The target is a transport-associated OB type 2 domain-containing protein from Sandaracinus amylolyticus, or possibly one domain of it. Its binding site spans several strands and nearby loops.

Target sequence: MLAVEREDEDGPRWAVMSTALGRARLRVHPRCASPALGAQSIELDVDERLELGGNAQRTDERSPRWTQHDDAIEWIGSVEEVEDEGLVYLRLAPDCLVTIEAAPDAFVAGEWLHLALRARSVTVCAFGV

Starting antibody Fv: VH: QVQLVQSGAEVKKPGASVKVSCKASGYTFTGRYIHWVRQAPGQGLEWIGKINTKNDKKHFNQKFEDRATLTVDRSTSTVYMELSSLRSEDTAVYYCAKANLYGFAYWGQGTTVTVSS VL: DIQMTQSPSSLSASVGDRVTITCRTSGNVWKHLAWYQQKPGKAPKLLIYNAYSLADAVPSRFSGSGSGTDYTLTISSLQPEDFATYYCQHRGPSSVTFGGGTKVEIK

Computed backbone of the complex, before any changes:
């Protein structure tokens, strides 16, 4: 299992990491320091808006999932809360809560979603343990 | 234009209750949260709780959970915050607030509650 | 719930000074951290959201930085209208926490 890894500094930085849901390759957020190797806490940022019928579908799945492709990331997660103007709190794991923008009233708490996101739209900020 | 207009100042005795109103306009009221925040004289901001105006889902700061009550009158687009068993340390300005995607962008004008013997 | 420790509680500064205010958190808050400015008798005003981003109409002398549990608000060149109290805030799905505030006073 690979630990968090730094890439060369040409263009966007990338980190390769092992998660409970599998191996992931994520772009490092430009405002975050380069991650250190080893076990770390991570935070995710999603630079796409959710669109029901586009990059988001309701699902009967009830198990979180993370499937990595070269140019896409698939997530299955639950909507824990929706704040005003469509800020969705998506739960991927007990310690992984991601906020994603959506249209107002598009989603409600308690839903499970299958997302298909562009890999470049997801960035990571890793912190020491 | 989002507006939150609060009820007027209150003076109360210890042990009493106070009910502050927050009338909202300029946006789709139902299905949004209204937050309550207070500020004692010379002190910082303290979050009290929030209520969802569609399904009455509530979240509270644990400090207030036993004494604060949040309610909604959908017909008047108004949220109420009631604080019971008042003490002198509950003297504060009470604000309602509404978030946007980024933070608490809209605030009521504040309601001064004074608790004195 | 996230606990927020803000420092200093107050500071004195002159117009033109660089001012730095810190906020330490009990857990990772990375993108869920905001900064507010409050003047006497007024409701707070949002300055910084997502730890780094300026809210609308906020001057570029304000900036946010930090990650994990340590965050900083910087005013690069203090102006007369910047004498106020500043608060950090964490907003989660079920709770909101404010820092204790930092009062910036004229020297």
């Amino acid at each position: 299992m690979l630990a968090v890894e730094r890439e060369d500094e040409d263009g966007p930085r990338w980190a390769v990491m092992s998660t409970a849901l599998g191996r992931a390759r994520l772009r490092v957020h430009p405002r975050c320091a380069s991650p250190a190797l080893g076990a770390q806490s991570i935070e995710l940022d999603v630079d796409e808006r959710l669109e029901l019928g586009g990059n988001a579908q309701r699902t009967d799945e009830r198990s979180p999932r993370w499937t990595q492709h070269d140019d896409a990331i698939e997530w299955i997660g639950s909507v824990e809360e929706v704040e005003d103007e469509g800020l969705v709190y998506l739960r991927l794991a007990p310690d992984c809560l991601v906020t994603i923008e959506a249209a107002p009233d598009a989603f409600v708490a308690g839903e499970w979603l299958h997302l298909a996101l562009r890999a470049r739209s997801v960035t990571v900020c890793a912190f020491g343990v | 234009q989002v507006q939150l207009v609060q009820s007027g100042a209150e003076v109360k005795k210890p042990g009493a209750s106070v009910k502050v109103s927050c009338k909202a306009s300029g946006y789709t009221f139902t299905g949004r949260y209204i937050h309550w925040v207070r500020q004692a004289p010379g002190q910082g901001l303290e979050w009290i709780g929030k209520i969802n105006t569609k399904n009455d889902k509530k979240h509270f700061n644990q400090k207030f959970e036993d004494r604060a009550t949040l309610t909604v009158d959908r017909s008047t687009s108004t949220v109420y915050m009631e604080l019971s068993s008042l003490r002198s340390e509950d003297t504060a300005v009470y604000y309602c607030a509404k978030a946007n995607l980024y933070g608490f962008a809209y605030w009521g004008q504040g309601t001064t509650v004074t608790v004195s013997s | 719930d996230i606990q927020m420790t803000q420092s200093p509680s107050s500071l004195s500064a002159s117009v033109g000074d660089r001012v730095t205010i810190t906020c330490r958190t009990s857990g990772n808050v990375w993108k869920h951290l905001a900064w507010y400015q409050q003047k006497p008798g007024k409701a707070p005003k949002l300055l910084i959201y997502n730890a780094y981003s300026l809210a609308d109409a906020v001057p570029s002398r304000f900036s946010g930085s930090g990650s994990g549990t340590d965050y900083t608000l910087t005013i690069s060149s203090l102006q007369p209208e910047d004498f106020a109290t500043y608060y950090c805030q964490h907003r989660g799905p079920s709770s909101v926490t404010f820092g204790g505030g930092t009062k910036v006073e004229i020297k």

Binder residues are marked heavy or light and numbered sequentially along each chain. All structures and binding outcomes here are computed predictions, not measurements.

## Heavy 98 and 99, light 91

Heavy Lys98 forms salt bridges with target Asp84 and Glu85, heavy Ala99 grazes Asp84, and the backbone of light Arg91 hydrogen-bonds to target Tyr89. Is heavy Lys98Pro/heavy Ala99Ser/light Arg91Lys a good idea for binding?

No, predicted binding drops sharply, and no reliable pose emerges. Losing the lysine's charge is a plausible cause, though the substitutions cannot be separated.

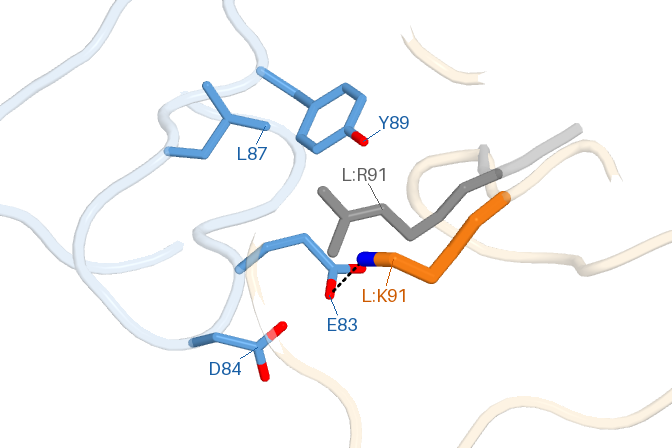
Light Arg91Lys, old side chain in gray and new in orange, with target Glu83, Asp84, Leu87 and Tyr89 in blue. Dashes in these pictures mark polar contacts in a single prediction; the discussion ignores those that don't recur across predictions.

## Tyrosine at light 93

Light Pro93 rests against target Glu81, Tyr89 and Leu97. Any binding penalty from light Pro93Tyr?

Yes, a large predicted penalty. The mutant cannot be placed with confidence, perhaps because tyrosine is too bulky or the loop needs proline's rigidity.

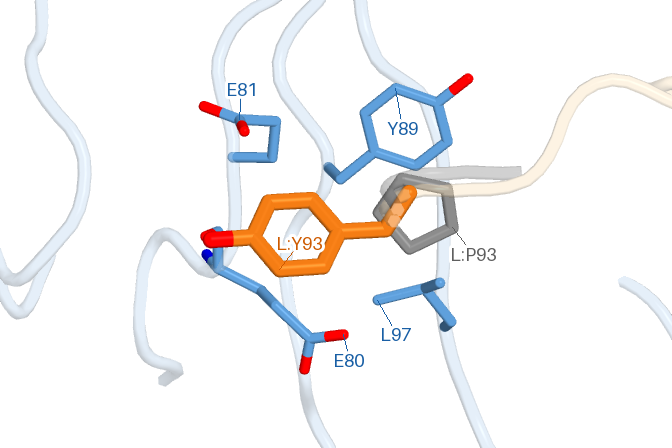
Light Pro93Tyr, overlaid on the earlier pose, with target Glu80, Glu81, Tyr89 and Leu97.

## Arginine at light 93

Given that this proline touches acidic target Glu81, does light Pro93Arg give the target a stronger partner?

No, a far weaker one is predicted, again without a dependable pose. Two chemically different replacements now suggest that proline's compact, rigid ring matters.

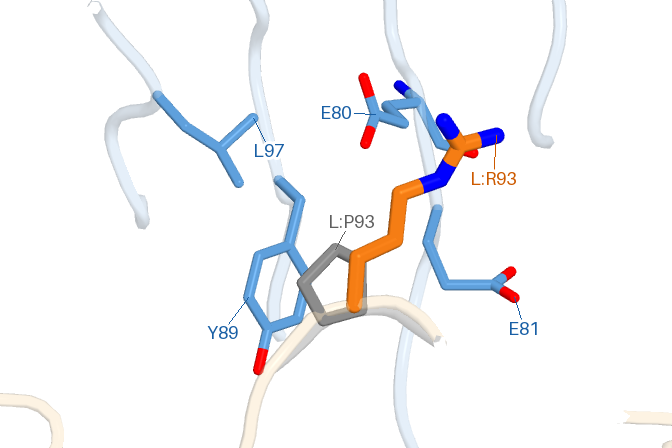
Light Pro93Arg, overlaid on the earlier pose, with target Glu80, Glu81, Tyr89 and Leu97.

## Glutamine at light 32

Light His32 lies against target Thr99. Which way does affinity move with light His32Gln?

Upward, in the prediction, and this mutant becomes the working design. Glutamine keeps the Thr99 contact and adds a hydrogen bond to it. Light Asn28 now bonds to the backbone of target Ile42, while light Trp30 leaves target His29, Cys32 and Cys125 for Asp95 and Cys96. A flexible side chain may let the whole loop settle better.

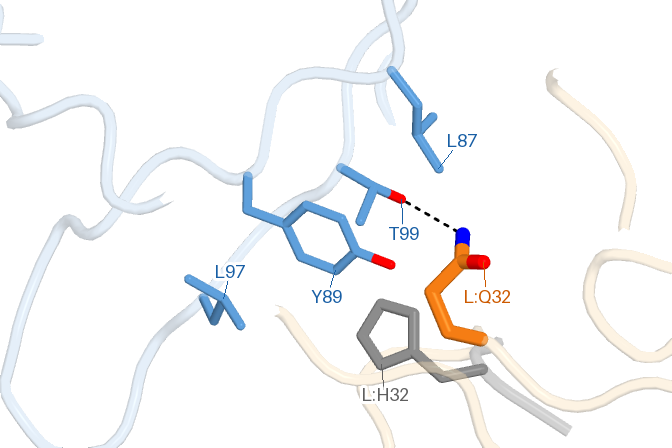
Light His32Gln with target Leu87, Tyr89, Leu97 and Thr99.

## Phenylalanine at light 30

Light Trp30 now covers target Asp95, Cys96 and Leu97. Is light Trp30Phe a good idea or a bad one?

Neither, really. Predicted binding holds steady, and tryptophan stays. Phenylalanine touches the same residues, so the smaller ring seems sufficient.

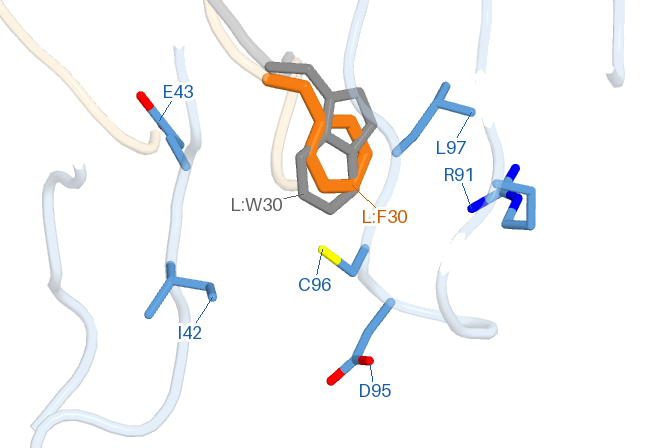
Light Trp30Phe with target Asp95, Cys96 and Leu97.

## Heavy 50 and 59, light 30

Heavy Lys50 forms a salt bridge with target Glu83, heavy His59 brushes target Glu81, and light Trp30 sits as before. Any penalty from heavy Lys50Thr/heavy His59Lys/light Trp30Phe?

Yes, predicted binding weakens. Threonine loses the bridge, although the new lysine pairs with both glutamates, and light Pro93 slips off target Glu81. Phenylalanine keeps its contacts and is neutral alone, which points to the heavy pair: a relocated charge apparently cannot replace heavy Lys50.

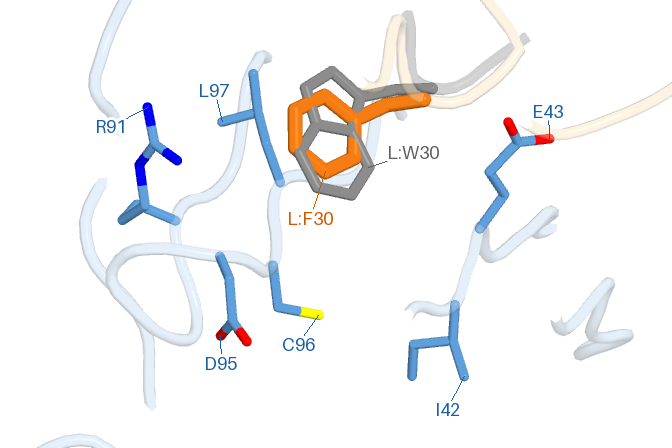
Light Trp30Phe with target Ile42, Glu43, Asp95, Cys96 and Leu97.

## Heavy 50, light 28 and 91

Heavy Lys50 pairs with target Glu83, while light Asn28 and Arg91 hydrogen-bond to target Ile42 and Tyr89, respectively. Does heavy Lys50Ser/light Asn28Lys/light Arg91Lys make a stronger partner?

No, a weaker one is predicted. Light Lys28 reaches target Ser41, Asp95 and Phe127, and light Lys91 gains further bonding to Tyr89, but serine has no stable contact. Suspicion again falls on the missing Glu83 bridge.

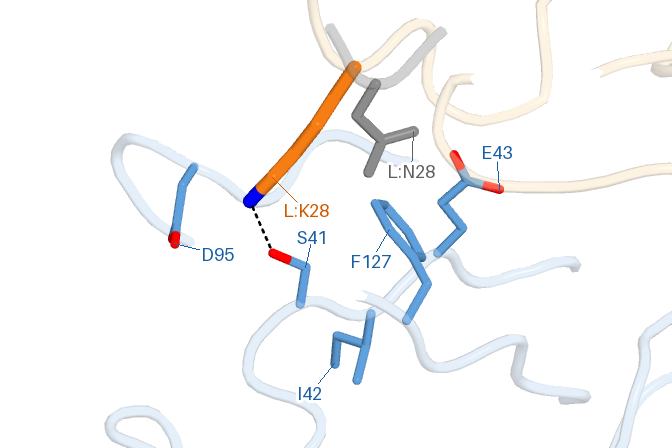
Light Asn28Lys with target Ser41, Ile42, Asp95 and Phe127.

## Heavy 99 and 100, light 32

Heavy Ala99 and Asn100 skim the target's Glu83 to Glu85 stretch, and light Gln32 bonds to target Thr99. Where does affinity go with heavy Ala99Pro/heavy Asn100Asp/light Gln32Leu?

Steeply downward, as computed. Proline meets target Asp84, aspartate stays at the fringe, and leucine touches target Tyr89 and Thr99 without the hydrogen bond. Negative charge beside an acidic stretch may be repelled, and proline may strain the loop.

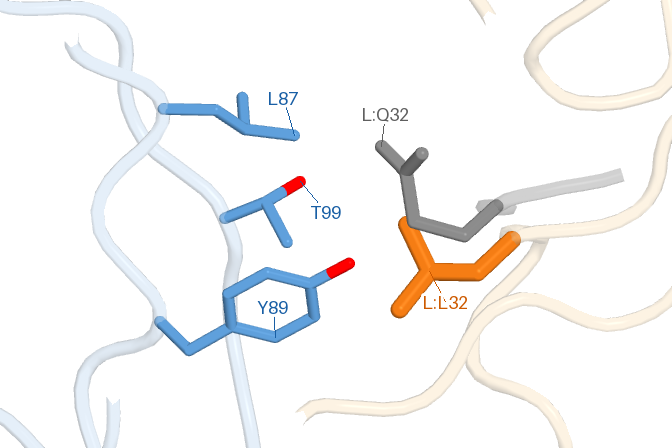
Light Gln32Leu with target Leu87, Tyr89 and Thr99.

## Heavy 98 and 102, light 92

Heavy Lys98 bridges target Asp84 and Glu85, while heavy Tyr102 and light Gly92 just reach target Glu101 and Tyr89, respectively. Is heavy Lys98Asn/heavy Tyr102Thr/light Gly92Tyr a good idea?

No, predicted binding falls a long way, with no trustworthy pose to inspect. Lost charge pairing or crowding at the former glycine could each be responsible.

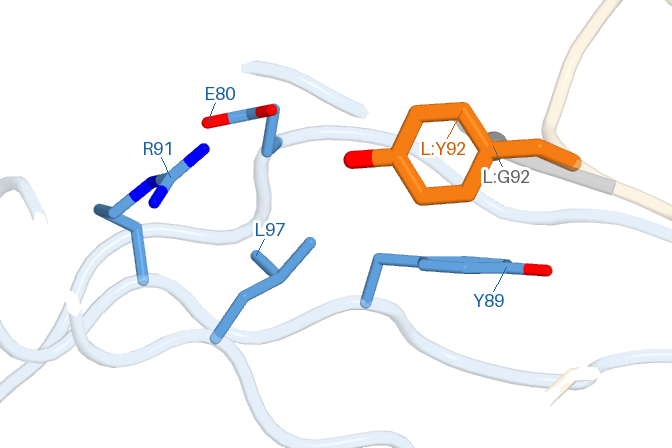
Light Gly92Tyr with target Glu80, Tyr89, Arg91 and Leu97.

## Phenylalanine at light 33

Light Leu33 makes no consistent contact with the target. Any penalty from light Leu33Phe?

None is predicted, and no bonus either, so leucine stays. Light Gln32 picks up target Tyr89 and heavy Leu101 loses target Gly86, but phenylalanine itself remains off the interface, probably explaining the tie.

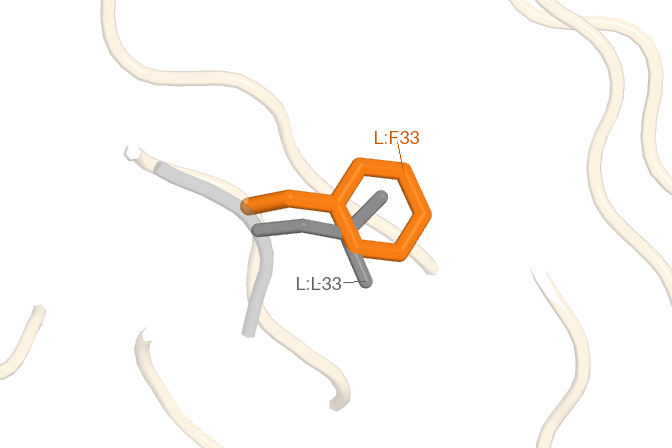
Light Leu33Phe, with no target residue close enough to draw.

## Alanine at heavy 101

Heavy Leu101 nestles among target Glu85, Gly86, Leu87 and Glu101. Does heavy Leu101Ala give the target a stronger partner?

No, the modelled binding is weaker. Alanine only grazes target Asp84, Glu85 and Leu87, suggesting that leucine's nonpolar bulk supplies useful packing.

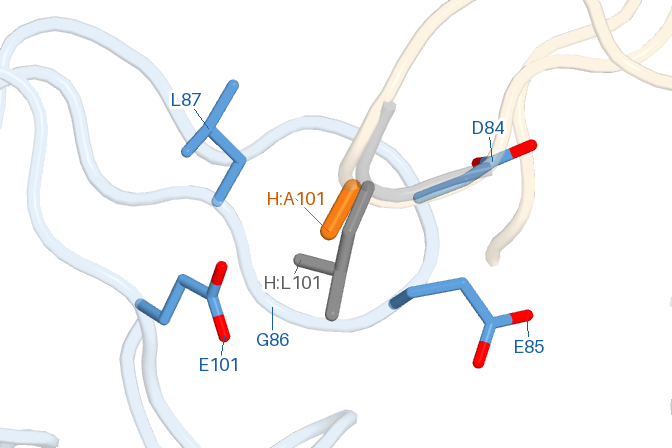
Heavy Leu101Ala with target Asp84, Glu85, Gly86, Leu87 and Glu101.

## Heavy 33 and 101, light 92

Heavy Tyr33 hydrogen-bonds to target Glu81 and, through its backbone, Asp84. Heavy Leu101 fills the patch just described, and light Gly92 brushes target Tyr89. Which way does affinity move with heavy Tyr33His/heavy Leu101Phe/light Gly92Arg?

Far downward, by prediction. Histidine gives up Glu81 for more contact with Asp84, phenylalanine keeps leucine's partners, and arginine hardly engages. Salt bridges from heavy Lys98 to target Asp84 and heavy Arg32 to target Asp105 disappear, though Arg32 finds target Glu85. This disturbed polar network may explain the drop.

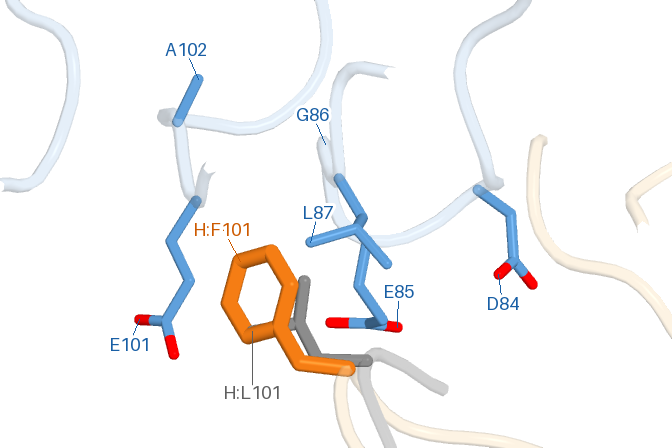
Heavy Leu101Phe with target Glu85, Gly86, Leu87 and Glu101.

## Heavy 99 and 100, light 52

Heavy Ala99 and Asn100 border the target's acidic stretch, and light Tyr52 leans on target His29 and Arg31. Is heavy Ala99Asn/heavy Asn100Asp/light Tyr52Phe a good idea?

No, predicted binding drops greatly. The new asparagine bonds to target Glu83, aspartate remains peripheral, and phenylalanine keeps only Arg31. Both mutants carrying heavy Asn100Asp fare badly, which fits charge repulsion without proving it.

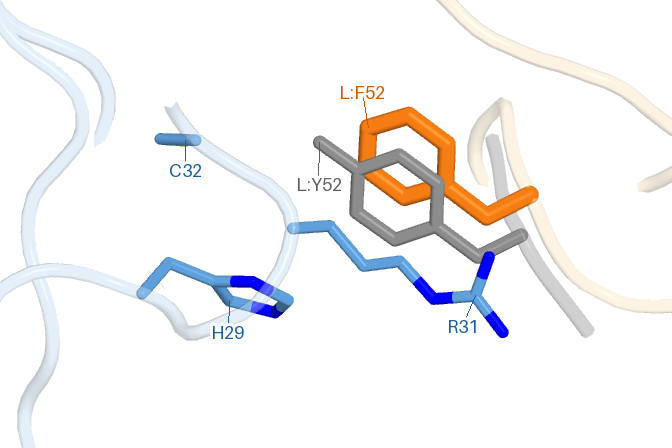
Light Tyr52Phe with target His29, Arg31 and Cys32.

## Heavy 52 and 55, light 28

Heavy Asn52 and Asn55 have no lasting target contacts, while light Asn28 bonds to the backbone of target Ile42. Any penalty from heavy Asn52Gln/heavy Asn55Asp/light Asn28Lys?

None; a bonus is predicted, and all three join the working design. Lysine trades Ile42 for a hydrogen bond to target Asp95's backbone and packing against Phe127, and light Lys31 gains target Cys125. The heavy pair still makes no regular contact, so light Lys28 is the likeliest contributor, though it is untested alone. Its earlier appearance in a weaker mutant may reflect the accompanying loss of heavy Lys50.

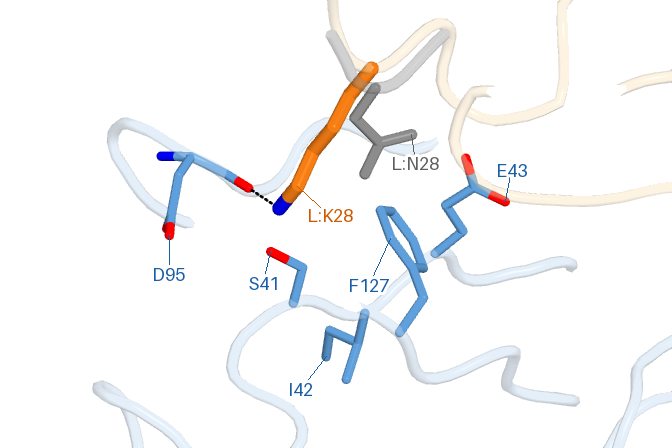
Light Asn28Lys with target Ser41, Ile42, Asp95 and Phe127.

## Methionine at light 32

Light Gln32 touches and hydrogen-bonds to target Thr99. Does light Gln32Met make a stronger partner?

No, an equivalent one is predicted, so glutamine stays. Methionine spreads across target Tyr89, Leu97, Val98 and Thr99, and this broader packing seems to offset the lost bond.

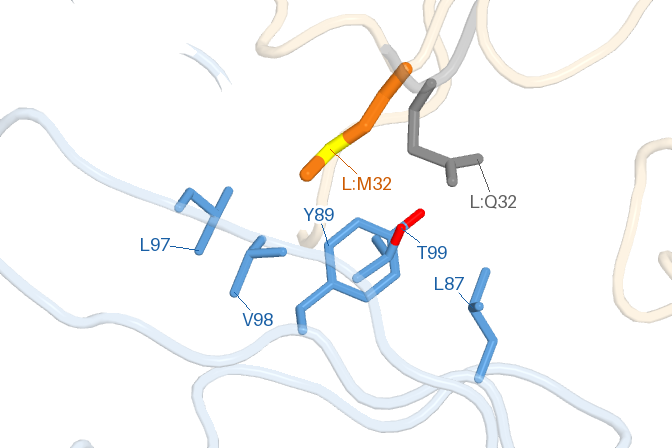
Light Gln32Met with target Tyr89, Leu97, Val98 and Thr99.

## What the predictions favor

The best design carries heavy Asn52Gln/heavy Asn55Asp/light Asn28Lys/light His32Gln and is predicted to bind far better than the start.

Final sequence: VH: QVQLVQSGAEVKKPGASVKVSCKASGYTFTGRYIHWVRQAPGQGLEWIGKIQTKDDKKHFNQKFEDRATLTVDRSTSTVYMELSSLRSEDTAVYYCAKANLYGFAYWGQGTTVTVSS VL: DIQMTQSPSSLSASVGDRVTITCRTSGKVWKQLAWYQQKPGKAPKLLIYNAYSLADAVPSRFSGSGSGTDYTLTISSLQPEDFATYYCQHRGPSSVTFGGGTKVEIK

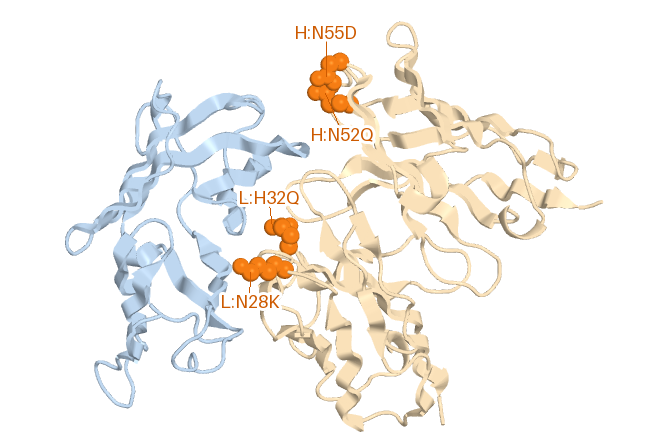
The final complex, with the target pale blue, the binder pale orange and side chains that differ from the start as orange spheres.

On the heavy chain, the predictions favor positive charge facing the target's acids: Lys50 against Glu83, and Lys98 against Asp84 and Glu85, although the evidence comes from combined substitutions. Heavy Arg32 and Lys57 add untested salt bridges, and heavy Tyr33 bonds to target Glu81. Heavy 101 does better with leucine's bulk than with alanine.

On the light chain, they favor proline at 93 against target Tyr89 and Leu97, flexible glutamine or methionine at 32 against target Thr99, and probably lysine at 28 near target Asp95 and Phe127. Either tryptophan or phenylalanine serves at light 30.

They argue against large replacements for light Pro93 and against trimming heavy Leu101. More tentatively, they discourage removing the bridging heavy lysines, enlarging light Gly92, or placing an acid at heavy 100 beside the target's own.